# Fitting a minibinder to a bacterial DUF5333 protein

The surface this binder covered, on a bacterial DUF5333 domain-containing protein, was mostly helical. Leucines, a methionine and a phenylalanine gave it a greasy middle, and charged side chains lined its edges.

Target sequence: MTKLFRSLTLIAVLGATPALALEPLNQEAHINESLVAGKVGDTIRKTCPSISAKMFVVLQKLNELEGYARGKGYAEADVKAFLKDPAEKARIKALAQDYLTKAGAVAGDPESYCKVGRDEIAKGTLAGSLLRSWK

Starting sequence of the 69-residue minibinder: EKIKELRKEMKRLVKEVLNSFDGEASVTVKLFKMVFPDFLDEKKESEQDEEEIKEMIKFLKILLKRSKQ

This is the structural model for those sequences.
């Protein structure tokens, strides 16, 4: 067993640098923040009668998110599996509920969701960019 | 009247996108299903303008064509 194994080890070390660029999908900040923002917007539009979703903007941003994931190097099959995973769906939903609660939304009070939605629109947050208020 | 027909077509396409489970649905279709799983259960009519609805119809048709490939 000769110096050839040591040379192969060096090649393997050099090839490992891209690994730091591919976090697990559930830890990739932009993807997770975008999904949480989308779910926040969906909850507000369903709860507040005076706010609707800009559906074309939502679809456009989701299509861009697909391109983002592909450009980062995530395999399509891995992205699809992530999106179908019940645990990941529940996690995104929980993060969205936590966001809404911290922003002032109160379960059973639709107007509290309207106030949150108007604030998000006024601040220009990602969630707010998906919404239109029709006061 | 025209905006009512466009909205009806848009809702039909959204339902078809949401029901494209049997095909090789694109990641965008799966993302839409994740974020808006019960869009068709919403009773409130959207107040989107005619142009926005037309752009949505165009985009939904592209997604459906892509998911059938």
């Amino acid at each position: 067993m000769t110096k050839l194994f040591r040379s192969l080890t060096l090649i393997a070390v050099l090839g490992a640098t891209p690994a730091l660029a591919l976090e697990p999908l559930n830890q990739e900040a932009h993807i997770n923040e975008s999904l949480v923002a989308g779910k926040v917007g969906d909850t507000i539009r369903k709860t507040c009668p005076s706010i609707s979703a800009k559906m074309f903007v939502v679809l456009q941003k989701l299509n861009e998110l697909e391109g983002y994931a592909r450009g980062k190097g995530y395999a399509e099959a891995d992205v699809k599996a992530f999106l179908k995973d019940p645990a990941e769906k529940a996690r995104i939903k929980a993060l969205a509920q936590d966001y809404l609660t911290k922003a002032g939304a109160v379960a059973g009070d639709p107007e509290s969701y309207c106030k949150v939605g108007r604030d998000e629109i006024a601040k220009g947050t990602l969630a707010g960019s998906l919404l239109r208020s029709w006061k | 009247e025209k905006i009512k027909e466009l909205r009806k077509e848009m809702k039909r396409l959204v339902k078809e996108v949401l029901n494209s489970f049997d095909g090789e649905a694109s990641v965008t279709v799966k993302l839409f299903k994740m974020v808006f799983p019960d869009f068709l259960d919403e009773k409130k009519e959207s107040e989107q303008d005619e142009e926005e609805i037309k752009e949505m119809i165009k985009f939904l048709k592209i997604l459906l064509k892509r998911s059938k490939q």

The binder's second helix lay across target L62, E66, K80 and L83. The following loop passed target D42, R45 and K46, and the third helix covered target M55, F56 and L59. All structures and outcomes here were computed predictions, with nothing measured in a lab.

Each round added mutations to the current lead, the best design up to that point, and was compared with it. The starting design was the first lead.

## The second helix and its exit loop

Round 1 tried V35→Y/F36→L, and the model suggested lower affinity than before. At the end of the binder's second helix, V35 had rested against target G38, while binder F36 had reached among target D42, R45, A53, M55 and V58. The variant could not be placed reliably, so its contacts were unknown. Tyrosine may have crowded one site, or leucine underfilled the other.

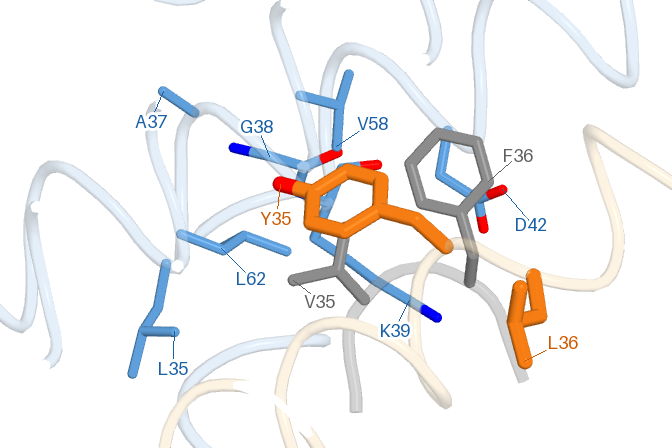
V35→Y/F36→L laid onto the earlier pose, with old side chains gray, new ones orange and target residues, including G38, D42 and V58, blue. The close-ups each come from a single predicted structure, whose polar contacts are dashed; only those that persist from model to model count as bonds in the text.

As for A25→G in round 2, the variant was predicted to bind just like the current lead. Binder residue 25 hydrogen-bonded to target K80 through its backbone, which glycine could do as well as alanine. Farther off, binder R66 lost its salt bridge to target E66 at no evident cost. The mutation was not kept.

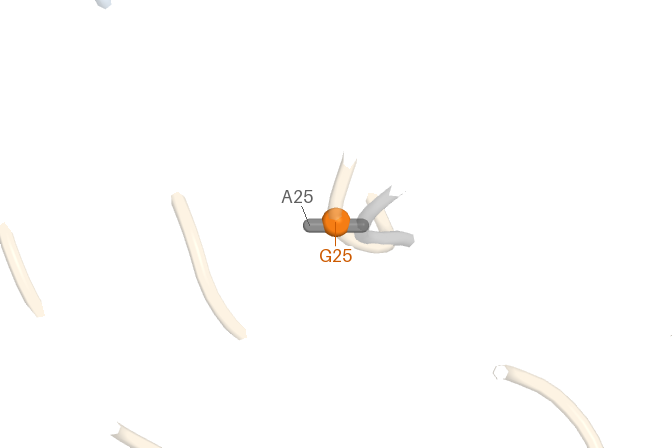
A25→G, with no target residue near enough to be drawn.

With K30→E/F36→L in place in round 3, the modelled binder underperformed the current lead. Binder K30 had leaned on target K80 and L83, and binder F36 had filled the site between target R45 and M55. No dependable pose emerged. Both setbacks so far shared F36→L, casting suspicion on the loss of the ring, although neither isolated it.

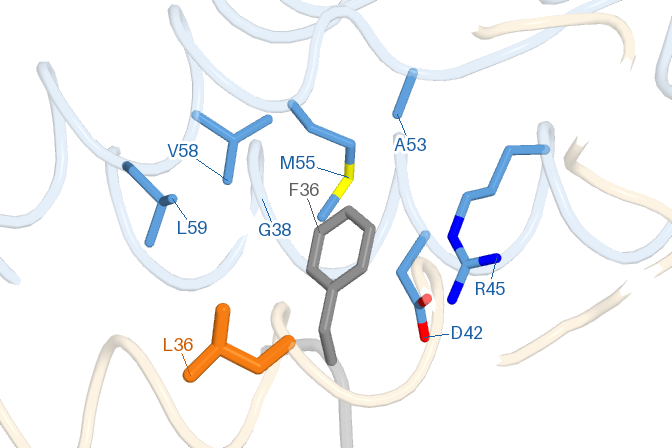
F36→L laid onto the earlier pose, among target D42, R45, A53, M55 and V58.

## The patch around target M55

Predicted affinity following F59→V in round 4 turned out unchanged. On the binder's third helix, F59 had spanned target F56, L59, Q60 and N63; valine met target M55, F56 and L59. Binder I62 also replaced binder M56 against target L59, so local repacking may have made up for the smaller side chain. The lead kept its phenylalanine.

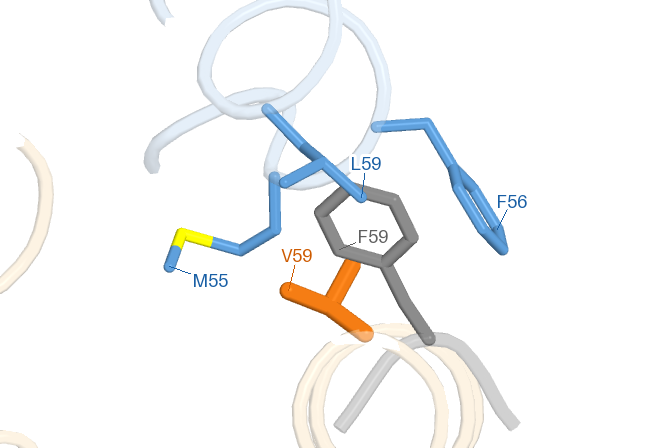
F59→V beside target M55, F56 and L59, with the old binder laid onto the new pose.

Round 5 made D38→M/F39→D in the loop, which the model suggested lowered affinity. Binder D38 had formed a salt bridge with target K46, despite sitting near the like-charged target D42, and binder F39 had covered target M55. The new arrangement was too uncertain to read. Removing a charge pair and putting an acid beside methionine were both plausible costs.

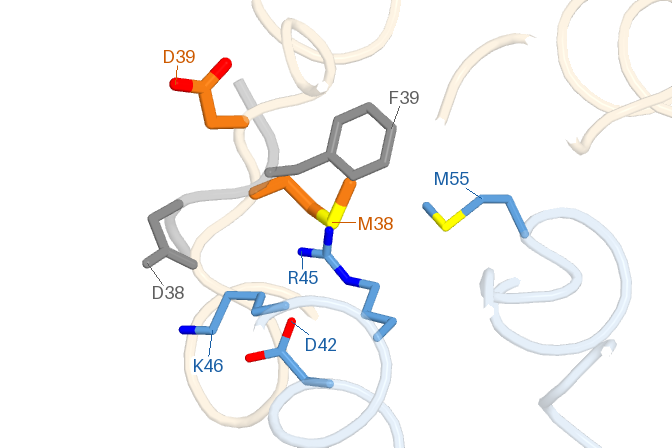
D38→M/F39→D laid onto the earlier pose, near target D42, R45, K46 and M55.

## The flank around target K80

For V27→I/M34→H in round 6, the prediction was far tighter binding, and the pair entered the current lead. On the second helix, isoleucine kept valine's contacts with target E66, V79 and K80 and also reached target E76. Histidine stayed against target L83, K89 and I92 but lost methionine's contact with target L35.

Elsewhere, binder V35 gained target L62, and binder E52 hydrogen-bonded to the backbone of target F56, while some packing on target L65 and L59 disappeared. Isoleucine's extra carbon may have seated the helix better, but the round could not divide the credit.

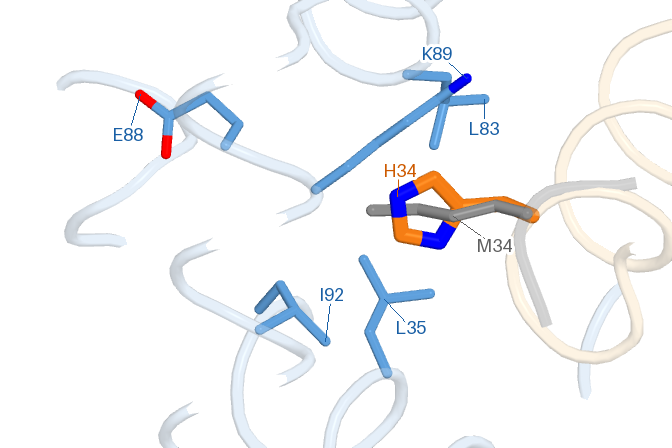
M34→H among target L35, L83, E88, K89 and I92.

With S26→I added in round 7, the binder was predicted to outbind the current lead, and it took over. Serine had made no lasting contact, and isoleucine only grazed target K80. Binder V35 and M56 gained packing on target L35 and L59 respectively, while binder T28 lost its hydrogen bonding to target E66. So faint a direct touch hardly explained the gain, which may have come from a shift in how the helix sat.

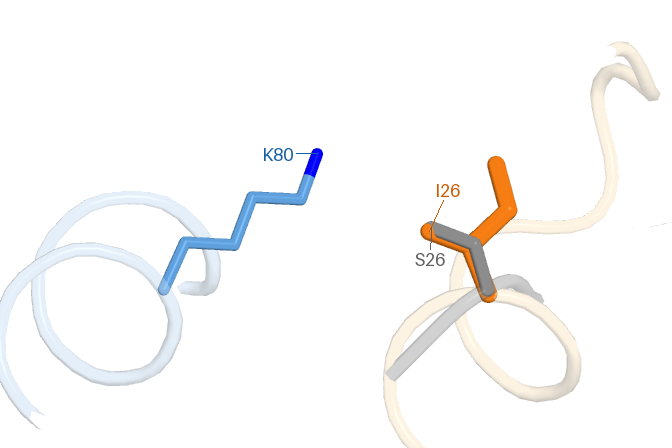
S26→I next to target K80.

## The third helix and the hydrophobic middle

Computed affinity after E52→T in round 8 came out about the same. Binder E52 had formed a salt bridge with target R45, hydrogen-bonded to the backbone of target A53, and lain against target S52, A53 and M55. Threonine kept only the methionine contact. Those polar interactions may have earned little more than the cost of taking glutamate out of water. The lead retained E52.

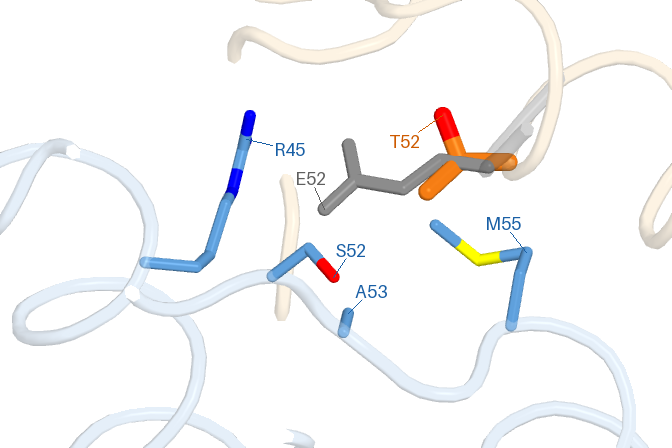
E52→T near target R45, S52, A53 and M55.

Round 9 introduced F59→I/L63→K, and the model suggested far lower affinity. Isoleucine touched the same target residues as the phenylalanine had. Binder L63 had only brushed target N63, whereas lysine hydrogen-bonded to it and paired with target E66, but also approached the positive target R70. Repulsion there, or a poorer fit without the ring, could have outweighed the new bonds; the contacts did not settle which.

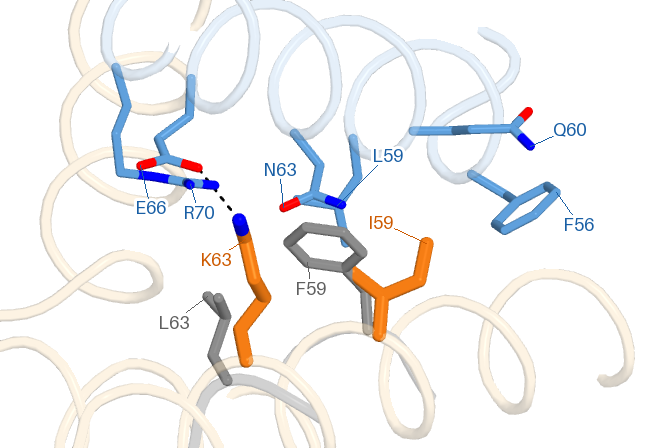
F59→I/L63→K near target F56, L59, N63, E66 and R70, with the old binder laid onto the new pose.

In the case of F32→I/R66→Y, round 10, predicted binding was far looser. From the second helix, binder F32 had pressed into the hydrophobic cluster of target M55, V58, L59 and L62, while binder R66 had scarcely reached target N63. The variant had no trustworthy placement. Trading a central ring for a shorter, branched side chain seemed the likelier cause, though the tyrosine could not be cleared.

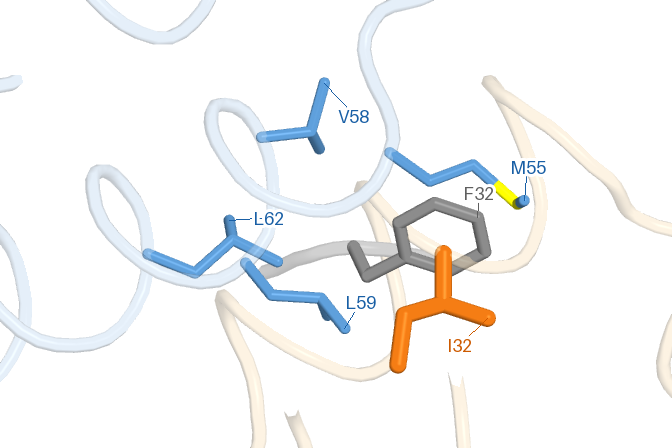
F32→I against target M55, V58, L59 and L62.

## The edges at target K80, R45 and K89

Carrying I26→Y in round 11, the binder appeared in the model to match the current lead. Tyrosine lay more fully against target K80 than isoleucine had, and the backbones of binder F21 and G23 gained hydrogen bonds to target K80 and E76 respectively. However, binder D22 neared the like-charged target E76, and binder K30 lost target K80. These shifts may have cancelled, and I26 stayed.

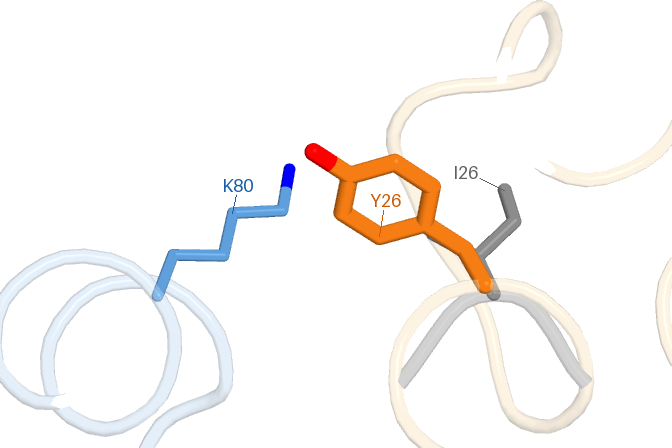
I26→Y next to target K80.

Modelled affinity following F36→A/E42→Q in round 12 turned out lower. Of the broad site that binder F36 had occupied, alanine reached only target M55. Binder E42 had formed a salt bridge with target R45, which neutral glutamine merely skimmed. Either loss could have mattered, but the result fitted the earlier hints that this loop needed a large ring.

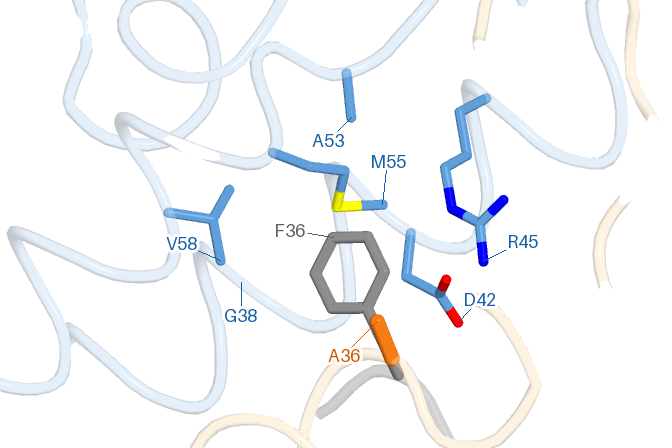
F36→A among target G38, D42, R45, A53, M55 and V58.

Round 13 brought H34→M/D49→F, which the model suggested raised affinity, and both were carried forward. The restored methionine kept target L83 and K89 and exchanged target I92 for E88. On the third helix, binder D49 had lacked a stable contact, and phenylalanine just grazed target R45; neighbouring binder Q48 gained target S52. A flexible, nonpolar methionine may have suited its site better than histidine, but these modest changes did not clearly explain the gain.

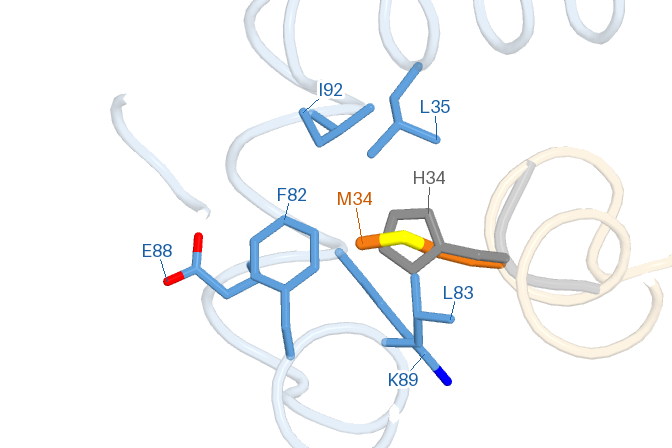
H34→M among target L35, F82, L83, E88, K89 and I92.

## The leucine-rich face and its borders

As for G23→D/L31→M in round 14, the variant was expected to bind just like the current lead, which stood. Binder G23 had hardly met target E76; aspartate lay against that like charge while forming a salt bridge with target K80, perhaps an even trade. Methionine kept the leucine's contacts with target L62, E66 and L83 and added target L65.

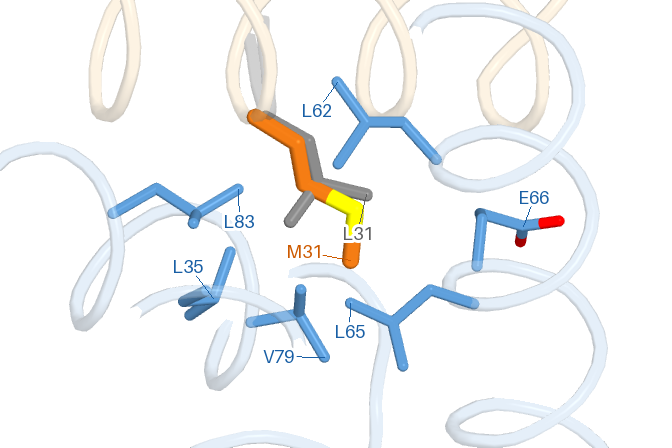
L31→M among target L35, L62, L65, E66, V79 and L83.

With M34→L/K58→E in place in round 15, the binder was predicted to match the current lead, and neither mutation was kept. Leucine held on to target K89 and gained target L35, giving up target L83 and E88. On the third helix, glutamate lay against target F56 as lysine had, suggesting that this contact used the side chain's carbon stem more than its charge.

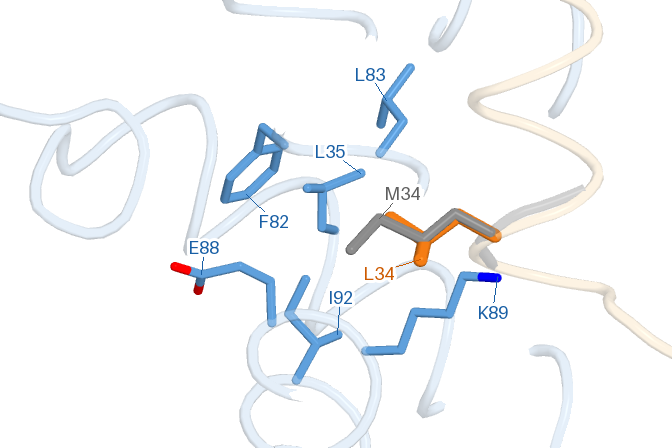
M34→L among target L35, F82, L83, E88, K89 and I92.

Predicted affinity after E52→R/F59→I in round 16 came out lower. Arginine kept only target M55, losing glutamate's links to target R45, S52 and A53. Isoleucine touched target M55, F56 and L59 but no longer target Q60 or N63, and binder E55 lost its hydrogen bonds to the target backbone. Threonine at binder position 52 and valine at 59 had shed similar contacts harmlessly, so a positive charge near target R45, isoleucine's particular shape or the combination may have been responsible.

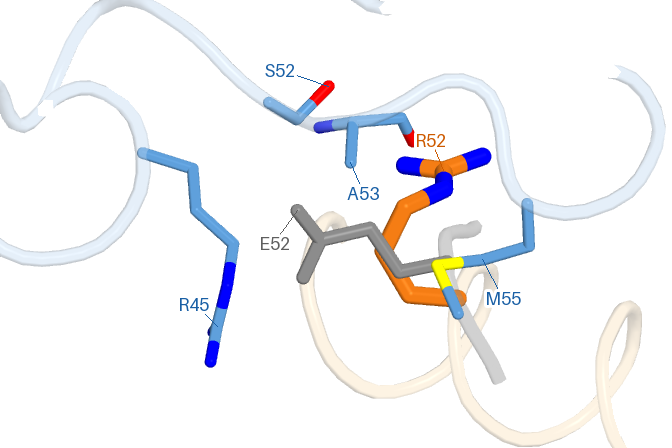
E52→R near target R45, S52, A53 and M55.

Round 17 tested L31→Y, and the model suggested that affinity stayed where it was. Tyrosine retained target L62, E66 and L83 and added target L35, L65 and V79, while binder I27 lost target V79. The site evidently had room for a ring, but the ring may partly have taken over a neighbour's job. The lead kept leucine.

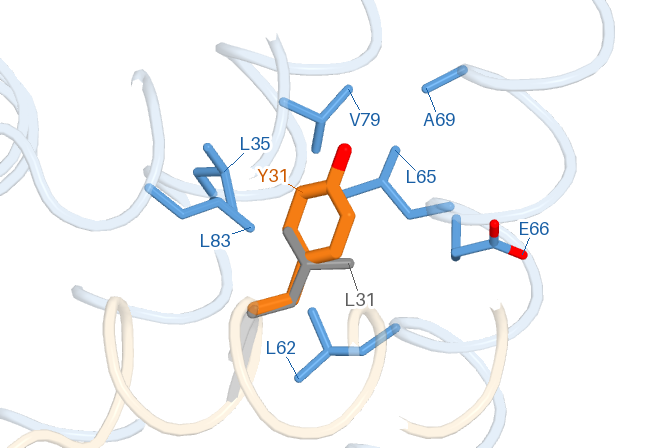
L31→Y among target L35, L62, L65, E66, V79 and L83.

## The interface as a whole

The best design overall came from round 13. It differed from the start by S26→I/V27→I/D49→F and was predicted to bind far better, with a confidently modelled interface.

Final sequence: EKIKELRKEMKRLVKEVLNSFDGEAIITVKLFKMVFPDFLDEKKESEQFEEEIKEMIKFLKILLKRSKQ

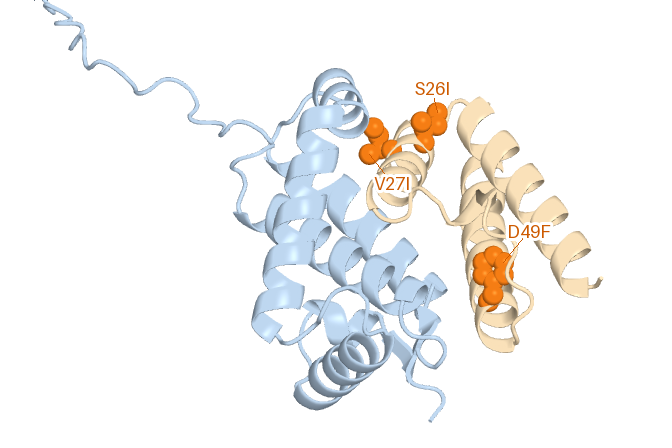
The final complex, with the target pale blue, the binder pale orange and the side chains that differ from the start as orange spheres.

The predictions favored a hydrophobic centre, with binder F32 on target M55, V58, L59 and L62, and binder F36 between target R45 and M55. Every variant that replaced either ring fared worse, though always alongside another mutation. Near target K80, they favored a bulky side chain over serine at binder position 26, with isoleucine and tyrosine about equal. Binder I27 belonged to one favorable pair, and M34 with F49 to another.

Other binder sites were more forgiving. Position 31 accepted leucine, methionine or tyrosine, 34 accepted leucine, and 59 accepted valine, although both variants with isoleucine there fell back. Extra contacts alone did not ensure higher predicted affinity.

At the edges, the predictions favored keeping the binder's loop intact, with acidic D38 and E42 facing target K46 and R45, and nonpolar F39 on target M55. On the evidence of paired mutations, they argued against shrinking the central rings and against placing new positive charges near target R45 or R70.